# Substitutions in a minibinder against a Burkholderia Fis family regulator

The target was a Fis family transcriptional regulator from Burkholderia, possibly a single domain of it. Its site was a surface of helices and adjoining loops, where nonpolar side chains lay among acidic ones.

Target sequence: MRKATSRSRRPLTKTQLLPLPAEQARRLSLKHHLALAVLRDGRGDVETVATLVNMLHLAYFLRVIGDTELDRYRRAEAALDACVARAERGEPWSLTADERTSLEQLVTTHDAQLATVPVHRYLDAWDCVQRVIVPGGRSPIVPVAGADQ

Starting minibinder, 85 residues: SILEKNVEEVKELLEKYPGVELKFLFLRRKGSYILAFIFKGDRILLRIEPDGVTMNIHEKSSGKTYIATMSKDEFKKKIKKILSR

The two are predicted to dock like this:
Amino acid sequence: MRKATSRSRRPLTKTQLLPLPAEQARRLSLKHHLALAVLRDGRGDVETVATLVNMLHLAYFLRVIGDTELDRYRRAEAALDACVARAERGEPWSLTADERTSLEQLVTTHDAQLATVPVHRYLDAWDCVQRVIVPGGRSPIVPVAGADQ
Amino acid sequence: SILEKNVEEVKELLEKYPGVELKFLFLRRKGSYILAFIFKGDRILLRIEPDGVTMNIHEKSSGKTYIATMSKDEFKKKIKKILSR
């Protein structure tokens, strides 16, 4: 019987220590690029935005430890926030040119993450995405002080 | 906080309905959550705030969008009717 107070963790399997399989990484990348293209063309919907929001949060959780440059995540978050705000008003799910650029930069960053991430890191980050509510009730991405004027 | 409690209550309510496909939850910088789901082809966007909920429903059958802001109690009544169809 395992001790409940132990700090032990379940051993990782050999598969979990390996990089994300290249075919899976390519399928995820395609999904993200297609969602961006659909949204860019003004043909997006809630599923399109859900794909990109989940990708944003996943990319954030997969960032390099100690990386203090959060601007790409903040710009992508702002782009999706503006897109949602327009859709809330009944406008098409669409992106401005600057919003598109911000999301393209994020997709490129996330493609690089997918190319190198171990399976266990990906699964842990995805678990975090599915638990969106964090203490404090805010976006997981830290805003710039004073940015919300 | 009240906001997080409201979001948790809505998620717990939606879990009771097997036709609900939760798509995303997104924290707006202005202190609200956006929760999006699909139900029987209808695309539903909830803006959850400490004092109420705004529902944006895109009906598949008509292609029309309905937007309404209501109290939490009114929301619970209305969403239960919608999800019980």
């Amino acid at each position: 019987m395992r001790k409940a107070t132990s700090r032990s963790r379940r051993p990782l399997t050999k598969t979990q220590l390996l990089p994300l399989p290249a075919e899976q990484a390519r399928r995820l990348s395609l999904k993200h690029h297609l969602a961006l293209a659909v949204l860019r063309d003004g043909r997006g919907d809630v599923e399109t935005v859900a794909t990109l929001v989940n990708m944003l949060h996943l990319a954030y959780f997969l960032r390099v430890i100690g990386d203090t440059e959060l601007d790409r995540y903040r710009r992508a978050e702002a782009a999706l926030d503006a897109c949602v705000a327009r859709a809330e008003r009944g406008e098409p799910w669409s992106l401005t040119a600057d919003e598109r650029t911000s999301l393209e930069q994020l997709v490129t960053t996330h493609d690089a993450q997918l190319a190198t991430v171990p399976v266990h890191r990906y699964l842990d980050a995805w678990d975090c995405v599915q638990r969106v509510i964090v203490p404090g009730g805010r976006s997981p991405i830290v805003p710039v002080a004073g940015a919300d004027q | 906080s009240i906001l997080e409690k409201n979001v948790e209550e809505v998620k717990e309510l939606l879990e009771k309905y097997p036709g609900v496909e939760l798509k995303f939850l997104f924290l707006r910088r202005k202190g609200s959550y956006i929760l999006a789901f699909i139900f029987k082809g209808d695309r539903i966007l909830l803006r959850i705030e400490p004092d109420g909920v705004t529902m944006n429903i895109h009906e598949k059958s008509s292609g029309k969008t309905y937007i309404a802001t209501m109290s939490k109690d009114e929301f619970k009544k209305k969403i239960k009717k919608i999800l019980s169809r």

All structures and binding outcomes came from computation, and none was measured.

The starting binder laid its strands against the site. Binder F24, L25, F26 and L45 made largely nonpolar contacts, while K23 and several arginines formed salt bridges with the target. Each mutant was made from the best design so far, called the reference, and compared with it.

## R to K at position 29 and L to Q at position 45

This pair of substitutions had a predicted consequence for complex formation: a loss. In the reference, binder loop residue R29 formed a salt bridge with target E77, and L45 on strand 3 rested against target W93. The mutant could not be placed reliably. Lysine kept the charge whereas glutamine made a nonpolar position polar, which casts more suspicion on position 45, though the effects were not separated. Neither was kept.

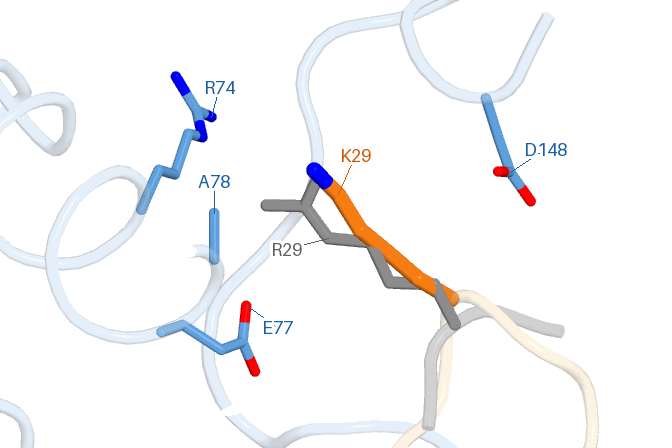
R to K at position 29, overlaid on the reference pose, with the old side chain gray, the new one orange and target R74, E77, A78 and D148 blue. The close-ups each come from a single predicted structure, whose polar contacts are dashed; some don't hold up in repeat predictions, and the text doesn't count them.

## I to T at position 38 and L to N at position 45

Per the model, these substitutions probably lowered affinity. Binder I38 on strand 2 had lain against target V46 and E47, and binder L45 against target W93. No dependable pose emerged for the mutant. Both replacements were more polar and plausibly covered these surfaces less well. The reference stood.

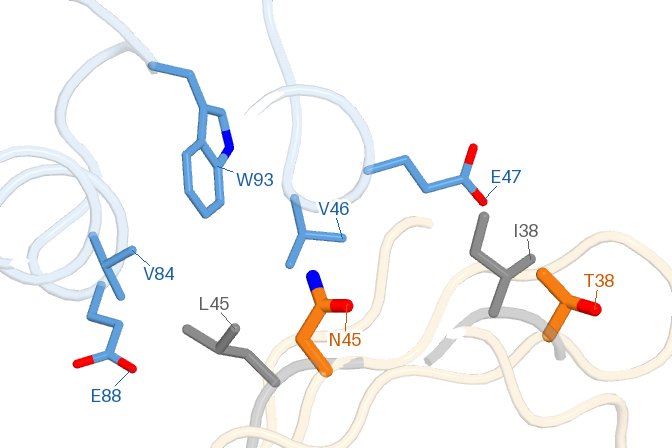
I to T at position 38 and L to N at position 45, with target V46, E47, V84, E88 and W93.

## L to A at position 45

Following this substitution, the binder was expected to bind less tightly. Its placement became uncertain, and the mutant was dropped. Alanine is nonpolar but lacks the reach that brought leucine to target W93, suggesting that nonpolar character alone was insufficient here.

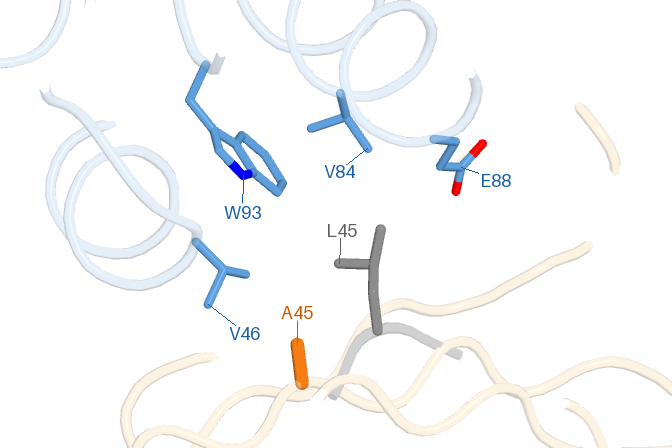
L to A at position 45, with target V46, V84, E88 and W93.

## Y to W at position 33

This substitution appeared to have little effect on predicted binding. On binder strand 2, Y33 had only grazed target R138, whereas the larger tryptophan settled against target I133. Meanwhile, binder F24 lost contact with target V53, possibly offsetting the new packing. Tyrosine was retained.

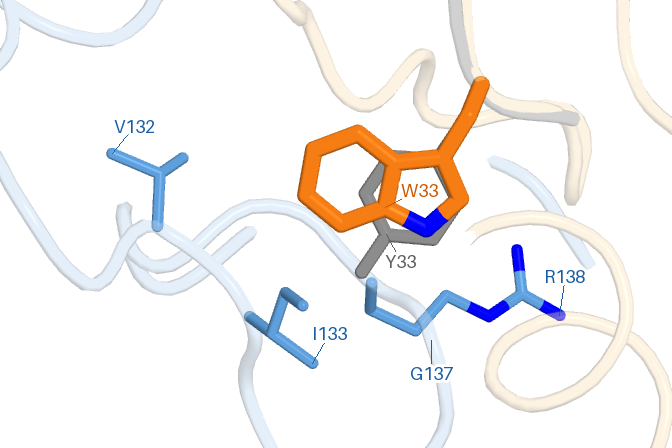
Y to W at position 33, with target V132, I133, G137 and R138.

## F to I at position 26 and R to F at position 28

After these strand 1 substitutions, the modelled binder held the target more loosely than the reference did. Binder F26 had spanned target V53, E77 and D81, and binder R28 had formed salt bridges with target D81 and E88. The mutant had no reliable pose. Losing the broad ring at 26, placing one near acidic groups at 28, or both could have been responsible. Neither was adopted.

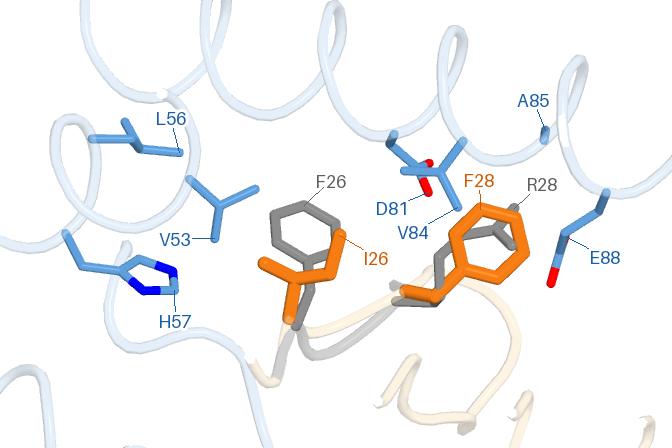
F to I at position 26 and R to F at position 28, overlaid on the reference pose, with target V53, D81, V84 and E88.

## F to H at position 24 and R to L at position 47

The computed result of this pair was a loss in binding. Binder F24 on strand 1 had covered target V46, V49, A50 and V53, a nonpolar patch probably less suited to histidine. On strand 3, leucine could not replace the salt bridge from binder R47 to target E88. The mutant's pose was unresolved, neither substitution could be singled out, and both were discarded.

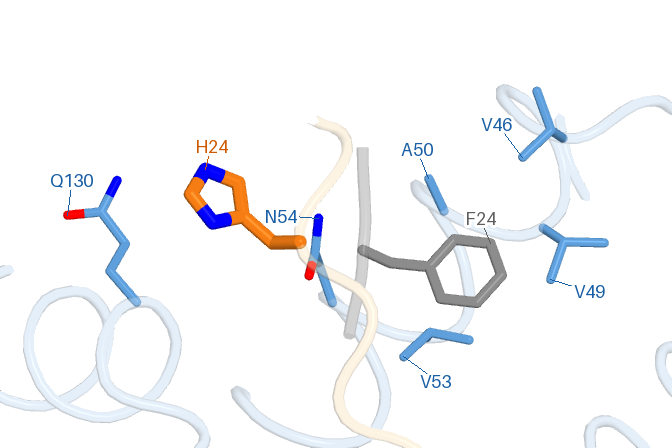
F to H at position 24, overlaid on the reference pose, with target V46, V49, A50 and V53.

## L to Y at position 45

According to the model, tyrosine here probably lowered affinity. No trustworthy pose showed whether it reached target W93 as leucine had. Together with the alanine mutant, this suggested a preference for a medium-sized aliphatic side chain over a small or bulky aromatic one. Leucine stayed.

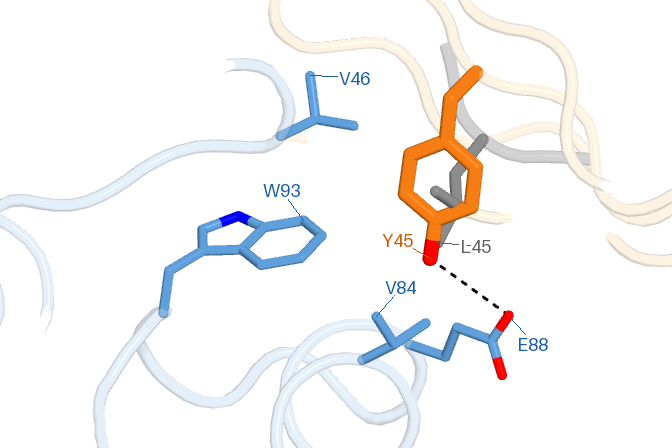
L to Y at position 45, with target V46, V84, E88 and W93.

## R to S at position 28

With this substitution, the binder was predicted to bind far more tightly. Arginine's salt bridges to target D81 and E88 gave way to a hydrogen bond from serine to D81. Binder F26 and L45 both gained contact with target V84, and binder Y33 with target S139. The short side chain may have let the sheet sit closer, with packing outweighing the lost charge pairs. This mutant became the reference.

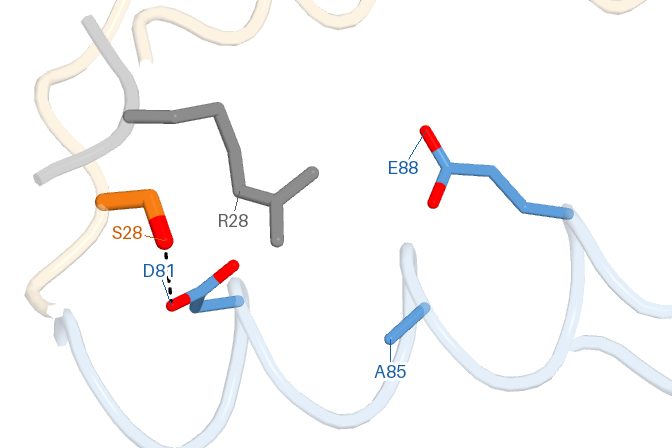
R to S at position 28, with target D81, A85 and E88.

## A to T at position 36

This substitution appeared to impair modelled binding severely. Binder A36 on strand 2 had only brushed target V46, yet the threonine mutant could not be positioned with confidence. The sparse contact did not explain so large a loss, although there may have been no room for a branched, polar side chain. Alanine was kept.

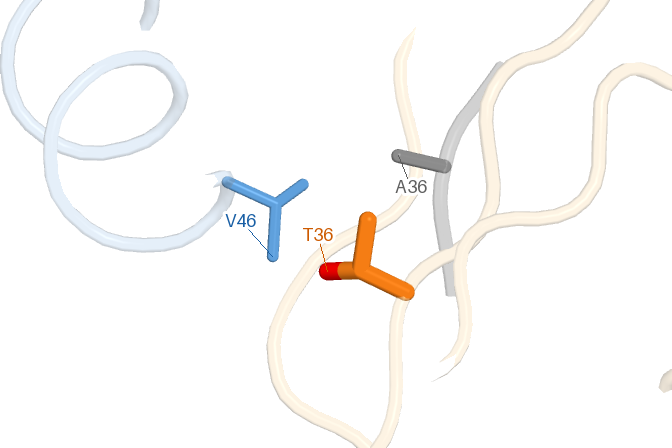
A to T at position 36, with target V46.

## R to K at position 43 and N to R at position 56

After these substitutions, the binder was computed to hold the target far more tightly than the reference did. On strand 3, binder K43 preserved arginine's packing against target D45 and V46 and its salt bridge with D45. On strand 4, binder N56 had hydrogen bonded to the backbone of target E88, while R56 bonded to that of target A87 and lay against target W93. Binder F24 lost contact with target V46, and binder L45 with target E88.

Arginine's reach to the tryptophan ring was a plausible source of the gain, but neither substitution was tested alone. Both entered the new reference, alongside S28.

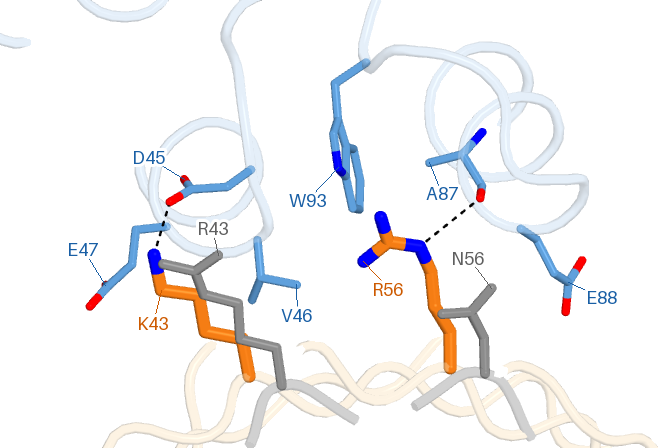
R to K at position 43 and N to R at position 56, with target D45, V46, A87, E88 and W93.

## E to N at position 15 and F to Y at position 24

For complex formation, this pair meant a large predicted loss. Binder E15 on helix 1 had leaned on target P135, whereas asparagine made no lasting contact. Binder Y24 still covered target V49, A50 and V53, but brought a hydroxyl to a nonpolar patch. Binder K23 also lost its salt bridge with target E47, and binder F26 its contact with target E77. Either substitution could have unsettled the interface, and neither was kept.

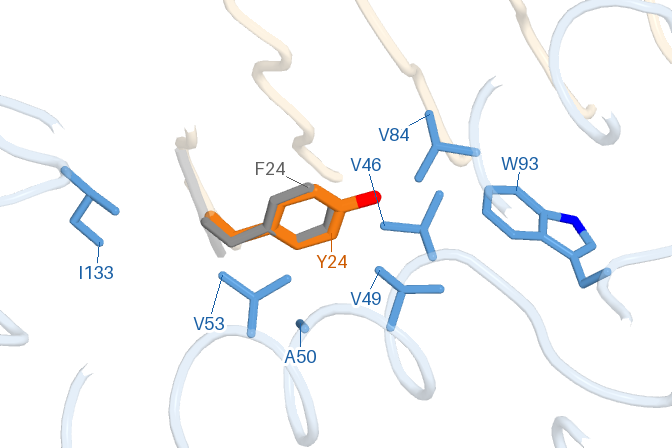
F to Y at position 24, with target V46, V49, A50 and V53.

## L to A at position 25 and R to N at position 56

Per the model, these substitutions probably lowered affinity sharply. Binder L25 on strand 1 had nestled against target V132 and I133, but alanine only skimmed target V132, V134 and G137. Binder N56 hydrogen bonded to the target backbone at A87 and E88 but lacked arginine's contact with target W93.

The pose shifted. Binder L22 gained contact with target V134 and P135, and binder K23 with target V46, while binder E8 and K11 lost hydrogen bonds to the backbone of target G136 and V132, respectively. The new contacts apparently did not compensate, and the reference stood.

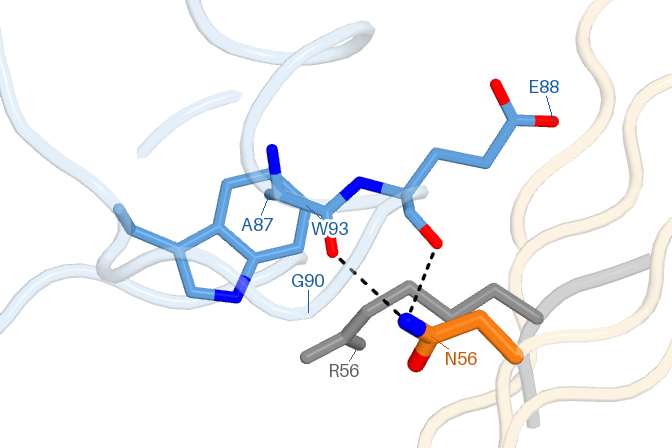
R to N at position 56, with target A87, E88, G90 and W93.

## L to M at position 45 and R to Y at position 56

Following these substitutions, much weaker binding was expected. Binder L45 had contacted target V84, and binder R56 target A87 and W93. In the mutant, both positions met target V46 instead, methionine only faintly. Losing the hold on the region from target V84 to W93 may explain the decline. Neither substitution was carried forward.

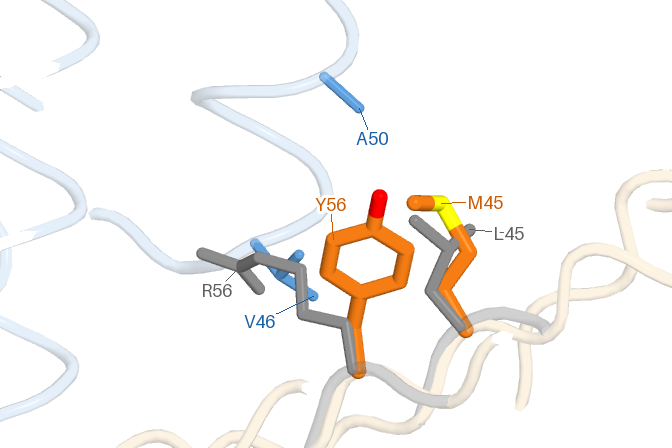
L to M at position 45 and R to Y at position 56, with the reference overlaid on the mutant pose beside target V46 and A50.

## F to Y at position 26

This substitution appeared to leave predicted binding about the same. Tyrosine kept the ring's contacts with target V53, E77 and D81 and added a hydrogen bond to D81. However, it and binder I34 no longer reached target V84, and binder R29 lost its contact with target A78 and its backbone hydrogen bond to target D81. These changes may have cancelled out. The reference kept phenylalanine.

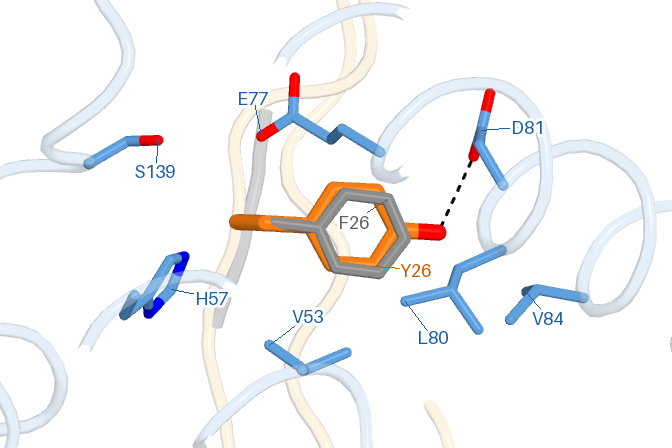
F to Y at position 26, with target V53, E77, D81 and V84.

## S to F at position 28 and T to H at position 54

After these substitutions, the modelled binder held on far more loosely than the reference did. Binder F28 touched target D81 without serine's hydrogen bond. On strand 4, binder H54 kept threonine's contact with target E88 and added a hydrogen bond to its backbone. Binder F24 gained contact with target V46, and binder L45 with target E88 and W93, but binder E8 and K11 lost hydrogen bonds to the target backbone at G136, V132 and V134. Bulk at position 28 may have displaced the binder, though a role for histidine could not be excluded. Both were dropped.

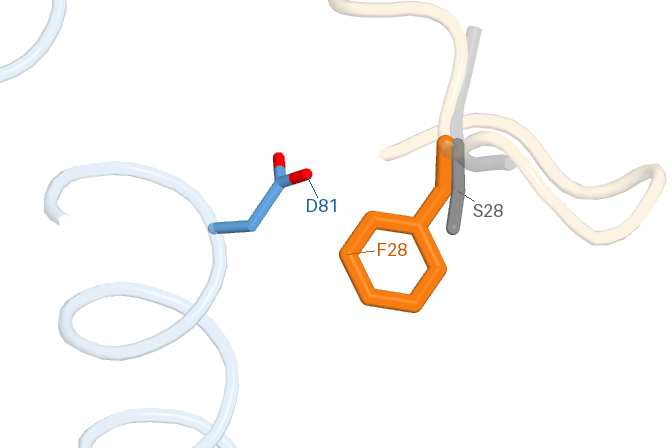
S to F at position 28, with the reference overlaid on the mutant pose beside target D81.

## L to I at position 22

This strand 1 substitution made essentially no difference to predicted complex formation. Both isomers lay against target I133, consistent with their similar size and chemistry. Binder R56 gained packing against target A87, while binder L25 lost contact with target I133, and binder R29 with target A78 and D81. Leucine was retained.

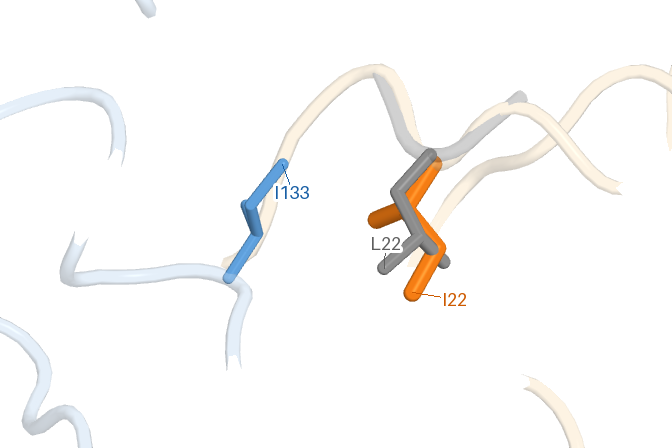
L to I at position 22, with target I133.

## The final design and the target's preferences

The best design carried R to S at position 28, R to K at position 43 and N to R at position 56. It was predicted to bind far better than the starting design, with a confidently modelled interface.

Final sequence: SILEKNVEEVKELLEKYPGVELKFLFLSRKGSYILAFIFKGDKILLRIEPDGVTMRIHEKSSGKTYIATMSKDEFKKKIKKILSR

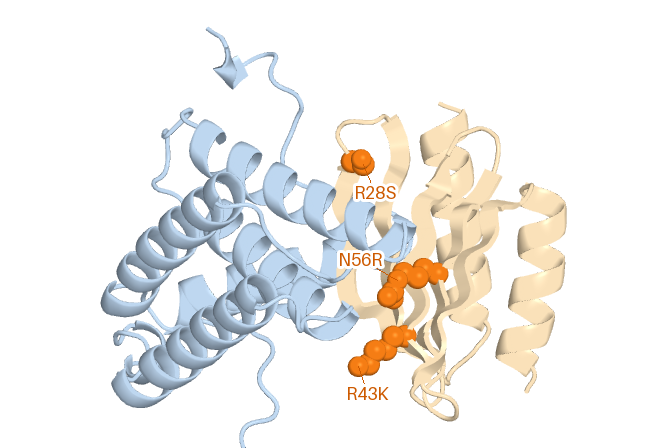
The final complex, with the target pale blue, the binder pale orange and side chains that differ from the start as orange spheres.

The predictions favored a binder with a nonpolar sheet face: phenylalanine at 24 over target V49, A50 and V53, an aromatic ring at 26, and leucine at 45 against target V84. Aliphatic side chains at binder positions 22 and 25 met the patch at target V132 and I133, while binder E8, K11 and E15 held the loop around target P135. Around this core, the favored design placed a small hydrogen-bonding residue at 28 beside target D81, arginine at 56 against target W93, and positive charges at 23, 43 and 47 opposite target E47, D45 and E88. Several of these preferences rested only on contacts or paired substitutions.

The predictions argued against alanine or tyrosine at binder position 45, threonine in place of alanine at 36, and a large side chain at 28, even one that formed salt bridges. Less directly, the paired mutants cautioned against adding polarity at 24, 38 or 45 and against shortening the side chains at 25 or 56.